# Design review: a nanobody against a Saprolegniaceae MIT domain-containing protein

The starting design was a 124-residue nanobody that sat across helices of an MIT domain-containing protein from Saprolegniaceae, holding on through CDR1 and CDR3. All structures and effects on binding were computed, not measured.

Target sequence: MNYGEAMTLVETAVAAEERGQYERAAQEYFMAASALQSAVQSESSPKIQQLLVVKAQQVEQWATNLFAWLAEGQPGAPPLRM

Starting nanobody: QVQLVESVGGLVQPGDSLRLSCAASGPNLSIKGMAWFRQVPGKEREFVSHINSDGSTNYADSVEGRFTISRDSAKRTVYLQMNTLAPEDTAAYYCAAAPVPLKGRPRPFLYFSWGQGTLVTVSS

A model of the two together, with the target as the first chain:
Amino acid sequence: MNYGEAMTLVETAVAAEERGQYERAAQEYFMAASALQSAVQSESSPKIQQLLVVKAQQVEQWATNLFAWLAEGQPGAPPLRM
Amino acid sequence: QVQLVESVGGLVQPGDSLRLSCAASGPNLSIKGMAWFRQVPGKEREFVSHINSDGSTNYADSVEGRFTISRDSAKRTVYLQMNTLAPEDTAAYYCAAAPVPLKGRPRPFLYFSWGQGTLVTVSS
């Protein structure tokens, strides 16, 4: 899966989150992070590899924040993407 | 993708023991907990046991005292020791991975990856 395809998964997750489908969004963010990490392995440019790693870590953090919030019973507002 | 592969299950007699294992492979994504679920045809997946990366565990009431979950962090592997097996333990057993520590009887949606399942049959 290339960067563009992985970012399409991110957009799918964002749309699910905006509809309040937080369980689905958490799963889809985690899938997108995995796809971004796989894209690193097929990338030959070290500069682009580093950008992919940073983005993958960011998207994984978004997924993890949702999973943590879901695991706690959804206390308060959903976590912000940052 | 993170892949989970369970060991081969088996056909055993009531009172027997069996040990399942599940190894995780794939991208370096965070795994903070691993679990076993089981499913009898026509029913929803039932929580069996969960272990967190800090070693804390939890069990379904129906298996507590008979089953023991453990992990080998160096190998990204979880184990389920099943003692005193009874016909009601007959099910497909699924390994699962979670990205955060979990408590209680975590629902399936909190797990991001699942094994294909392995059949354990306890003769009646």

Numbering is sequential along each chain and follows no antibody scheme. In CDR1, L29 lay against target F30, S34 and E60, and S30 made a backbone hydrogen bond to E60. In CDR3, P99, V100, L110 and F112 covered a hydrophobic patch formed by target F30, F67, A68, L70 and A71. Binder F109 rested on target E23 and, like its neighbor Y111, made a backbone hydrogen bond to target Q27.

Each mutant was built on and compared with the template, meaning the best design up to that point.

## 1. N28S, V100K and Y111N

With the template as the baseline, N28S, V100K and Y111N sharply lowered predicted affinity. Binder N28 had grazed target Q37, V100 had covered F67 and A68, and Y111 had bonded to Q27. The mutant could not be placed reliably. A charged lysine on the hydrophobic patch was a plausible cause, though not an isolated one.

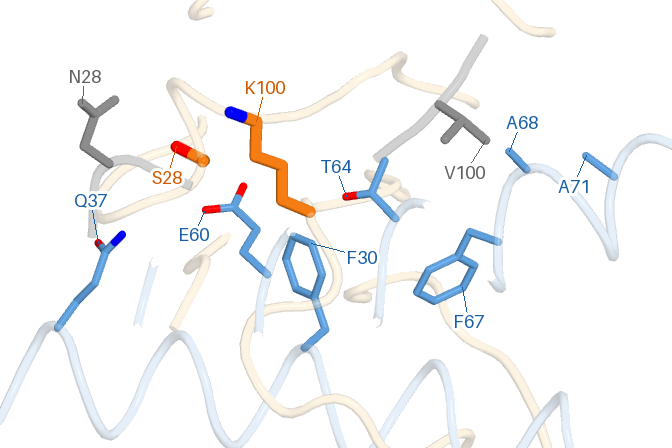
V100K and N28S laid onto the template's pose near target Q37, F67 and A68, with old side chains gray, new ones orange and target residues blue. Throughout, dashed lines are the polar contacts of just the one model drawn; the discussion ignores those that don't recur across predictions.

## 2. L29M

The L29M mutant was expected to bind more strongly than the template. Methionine kept leucine's contacts with target F30, S34 and E60 and added A33, so its longer, flexible side chain probably fitted the helix surface better. The swap was carried forward.

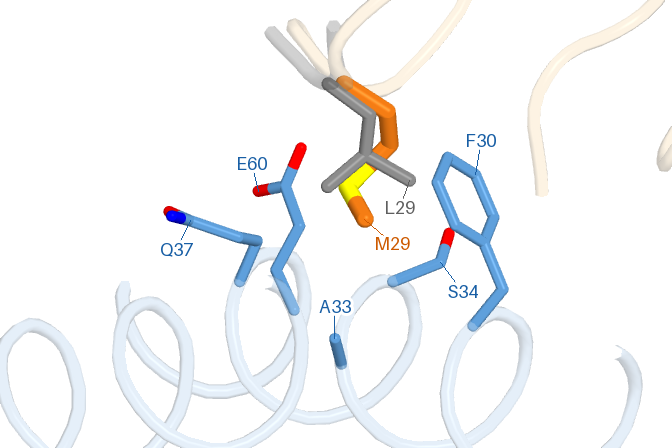
L29M beside target F30, A33, S34 and E60.

## 3. K103D and F112V

The modelled affinity of the mutant with K103D and F112V came out ahead of the template's. Binder position 103 had no lasting contact either way, while V112 kept target F30 and added F67, suggesting that the smaller residue sat better against these rings. Binder R107 settled against target A71 and hydrogen-bonded to its backbone, although V100 lost target T64 and L110 lost L70. Both swaps entered the template.

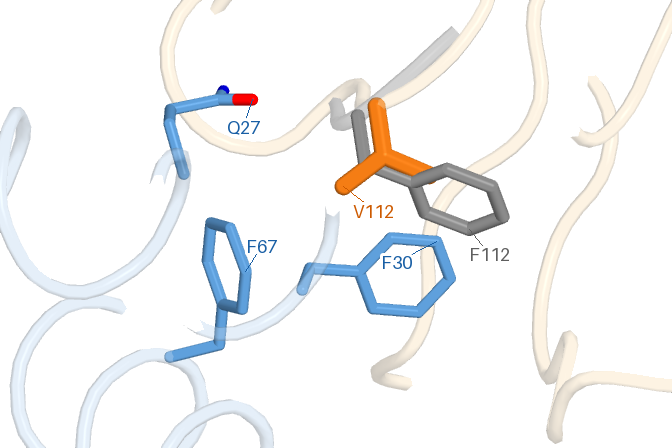
F112V beside target Q27, F30 and F67.

## 4. R105I, P108E and F109A

Together, R105I, P108E and F109A kept predicted affinity near baseline. Binder I105 lost arginine's faint touch on target A71, position 108 stayed unengaged, and A109 preserved the contacts with target E23 and Q27. Binder R107 traded target A71 for a salt bridge to E23 and a hydrogen bond to the L70 backbone, while M29 lost target Q37. Gains and losses may have cancelled, and the template stood.

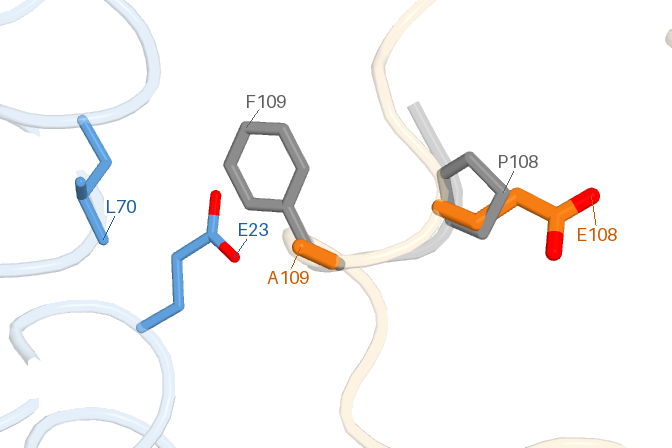
F109A and P108E with target E23 and L70.

## 5. F109A

F109A alone was expected to bind about on par with the template. Alanine still met target E23 and kept the backbone bond to Q27, so the aromatic ring appeared dispensable. Binder M29 lost target Q37, and the swap was not adopted.

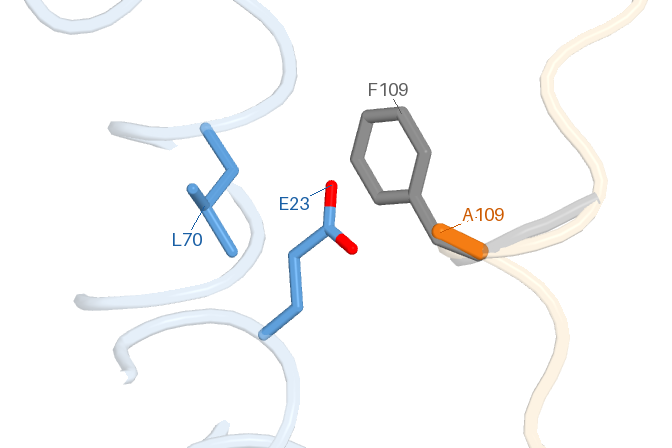
F109A beside target E23 and L70.

## 6. V100T and L110I

Set against the template, the computed affinity with V100T and L110I came out behind. Binder T100 held target F67 but lost A68, and I110 only skimmed Q27, F67 and A71, whereas leucine had rested on A71. Binder F109 gained target L70. Either threonine's hydroxyl on a nonpolar surface or isoleucine's different branching could have been responsible.

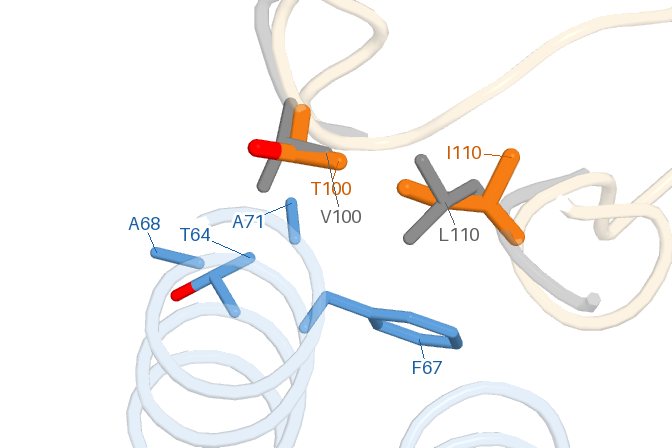
V100T and L110I near target T64, F67, A68 and A71.

## 7. R105K and L110A

R105K with L110A lowered predicted affinity far below the template's. Both positions let go of target A71, and A110 merely brushed F67. Binder F109 gained target L70, while M29 lost Q37. Since R105 had been marginal, removing leucine's hydrophobic bulk was the likelier cause.

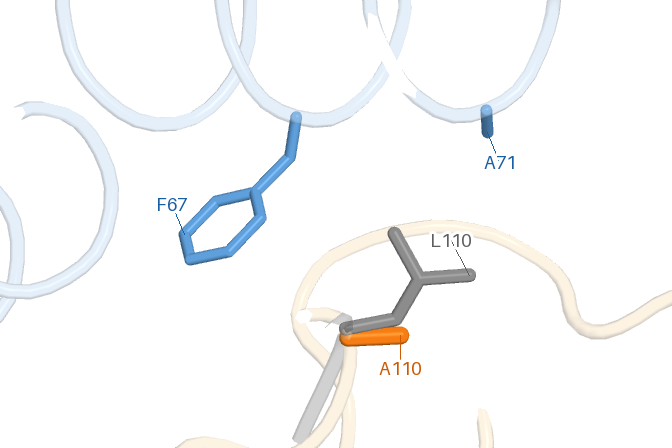
L110A with target F67 and A71.

## 8. L110W

The L110W mutant was predicted to bind far more weakly than the template. Leucine had fitted against target A71, but tryptophan left no dependable model of the complex. Its large, rigid ring was probably too much for the space.

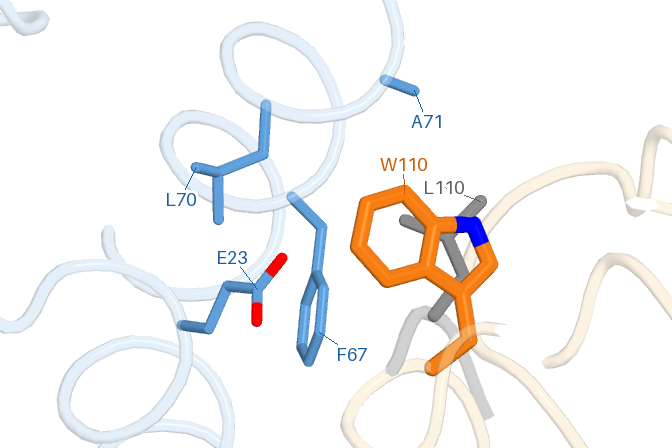
L110W near target E23, F67, L70 and A71.

## 9. L110N and Y111R

With L110N and Y111R, modelled affinity fell well behind the template's. Binder L110 had lain on target A71 and Y111 had bonded to Q27, but the mutant's placement was too uncertain to assign contacts. A polar amide facing the hydrophobic patch, the loss of tyrosine, or both may have unseated the loop.

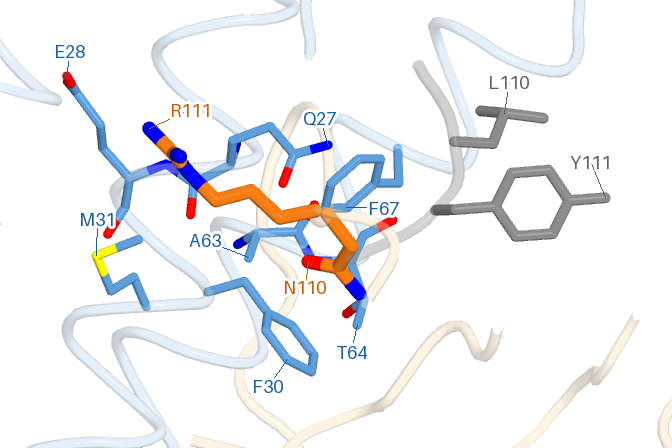
L110N and Y111R laid onto the template's pose near target Q27, F30, M31 and F67.

## 10. R107M

R107M left predicted affinity at about the template's level. Methionine gave up arginine's packing and hydrogen bond at target A71, while binder V100 regained target T64 and L110 regained L70, perhaps in compensation. The template kept arginine.

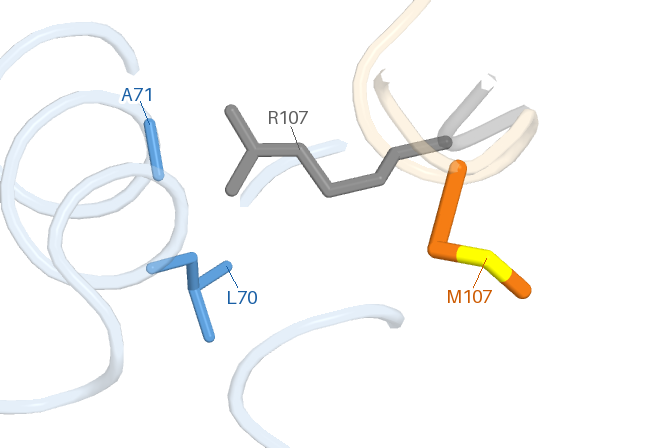
R107M with target L70 and A71.

## 11. D103K, R105I and F109A

The mutant combining D103K, R105I and F109A was expected to bind more strongly than the template. Neither K103 nor I105 held the target steadily, and A109 retained target E23 and Q27. Binder V100 gained target T64, and R107 left A71 for a salt bridge with E23.

No single swap could take the credit. F109A alone had been neutral, and mutant 4 had formed the same bridge without a net gain. That mutant carried acidic D103 and E108, so a more positive loop may have helped here. All three swaps were carried forward, restoring the original K103.

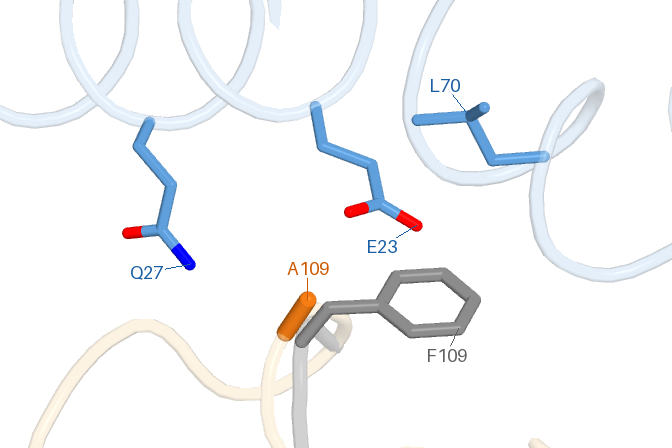
F109A beside target E23, Q27 and L70.

## 12. V100D

The computed affinity of V100D came out far behind the template's. Valine had covered target T64, F67 and A68, whereas aspartate yielded no trustworthy binding arrangement. Burying a carboxylate there would presumably strip away its water without supplying a countercharge. The setbacks in mutants carrying lysine or threonine here fitted the same nonpolar preference.

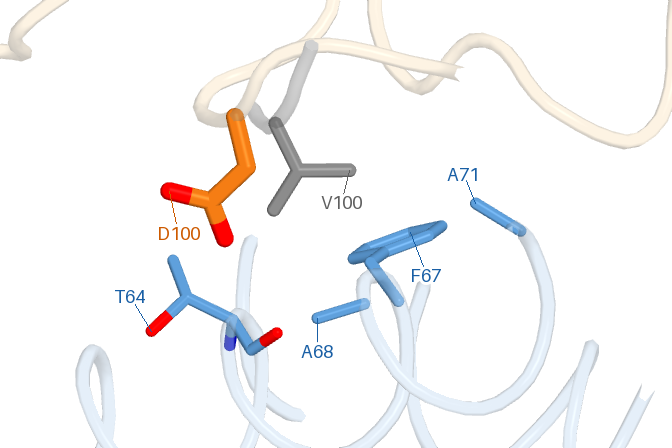
V100D laid onto the template's pose near target T64, F67 and A68.

## 13. V112F

Relative to the template, the reversion V112F lowered predicted affinity. Phenylalanine kept target F30 but lost F67. Binder V100 also lost target T64, and framework Q1 lost its backbone bond to target S34, as though the larger ring had shifted the fit. This isolated swap supported valine as a source of the gain in mutant 3.

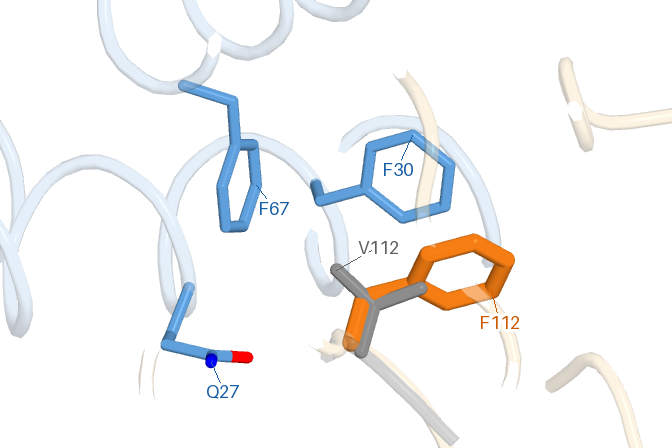
V112F beside target Q27, F30 and F67.

## 14. Y111N

The Y111N mutant was expected to bind much more weakly than the template. No reliable complex emerged. Tyrosine's contact had been a backbone bond to target Q27, which asparagine could in principle also make, so the contacts did not explain the loss. The ring may have supported the shape of CDR3.

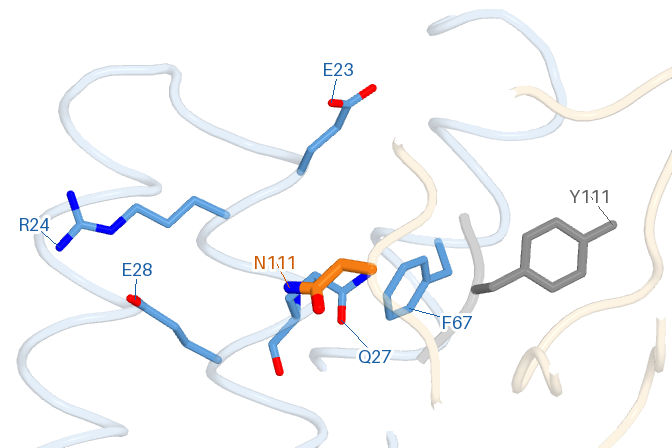
Y111N laid onto the template's pose near target R24, Q27 and E28.

## 15. L102D and L110V

Modelled affinity with L102D and L110V trailed the template's by a wide margin. Binder D102 lost a glancing contact with target A71, and V110 touched F67 and A71 instead of L70 and A71. Binder R107 moved onto target A71, losing its E23 salt bridge. The added negative charge or the shorter side chain at 110 could have disturbed the loop.

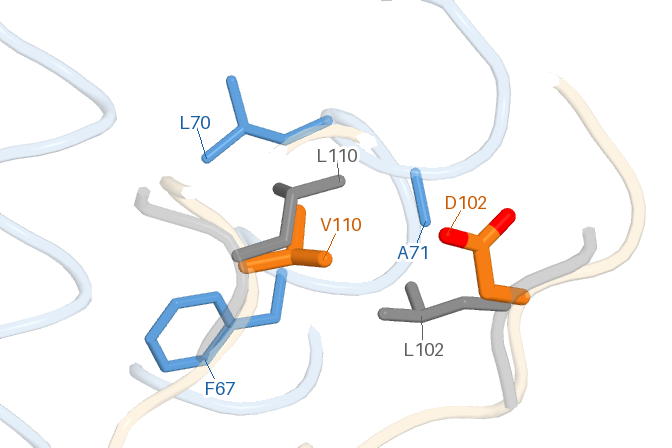
L110V and L102D near target F67, L70 and A71.

## 16. I31F, P99I and L110I

Against the template, I31F, P99I and L110I reduced predicted affinity. Binder I99 added target A63 and T64 to proline's F30 and F67, I110 kept L70 and A71, and binder V2 gained F30. However, binder F31 lost a light touch on target F30, M29 lost A33 and Q37, and Q1 lost its bond to S34. Broader packing in CDR3 seemed to come at CDR1's expense.

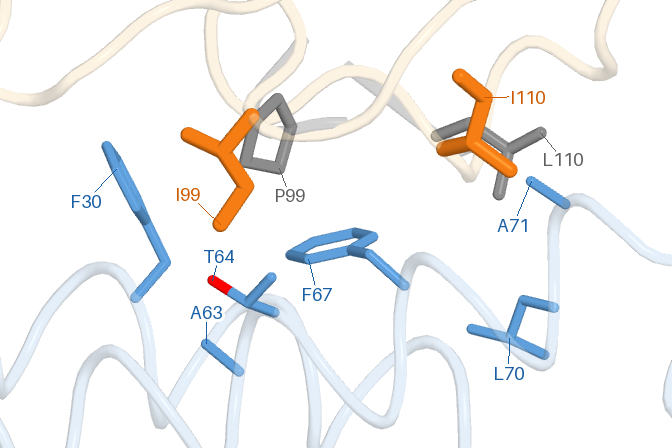
P99I and L110I with target F30, A63, T64, F67, L70 and A71.

## 17. R107G

The R107G mutant was predicted to bind more weakly than the template. Glycine removed the salt bridge to target E23 and supplied no replacement. Methionine had been tolerated when R107 faced target A71, suggesting that arginine mattered more once paired with E23, although glycine may also have loosened the loop.

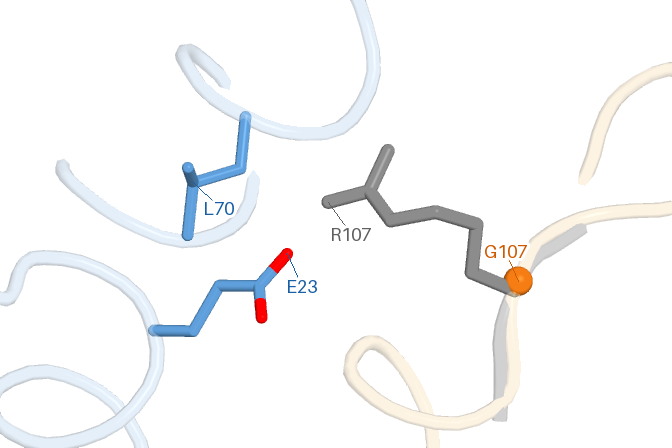
R107G with target E23 and L70.

## What this target wants from a binder

The best design was mutant 11, which differed from the start by L29M, R105I, F109A and F112V. It had a confidently modelled interface and was predicted to bind far better than the starting nanobody.

Final sequence: QVQLVESVGGLVQPGDSLRLSCAASGPNMSIKGMAWFRQVPGKEREFVSHINSDGSTNYADSVEGRFTISRDSAKRTVYLQMNTLAPEDTAAYYCAAAPVPLKGIPRPALYVSWGQGTLVTVSS

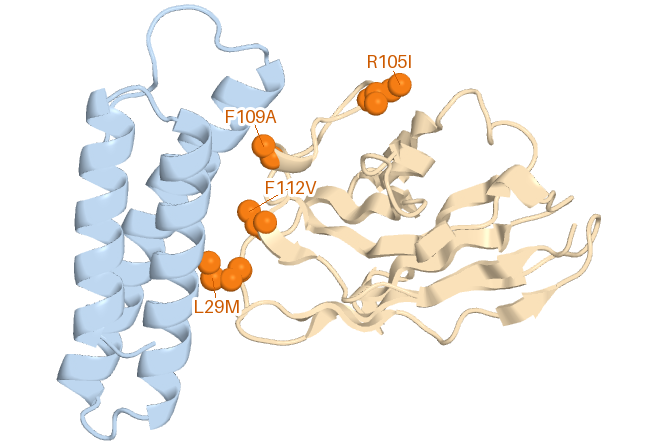
The whole final complex, with the target pale blue, the binder pale orange and side chains that differ from the start as orange spheres.

The predictions favored closely fitted nonpolar side chains over target F30, F67 and their neighbors: methionine at binder position 29, valine at 100 and 112, and leucine at 110, alongside the retained P99. Polar contacts bordered this core, with backbone bonds from binder Q1 to target S34, S30 to E60, and A109 and Y111 to Q27. Alanine sufficed at 109, but the models preferred tyrosine at 111 and arginine at 107 when it reached target E23.

They argued against charge at binder position 100, phenylalanine at 112, asparagine at 111 and tryptophan at 110. Every mutant that replaced L110 fared worse, although only tryptophan was tested alone.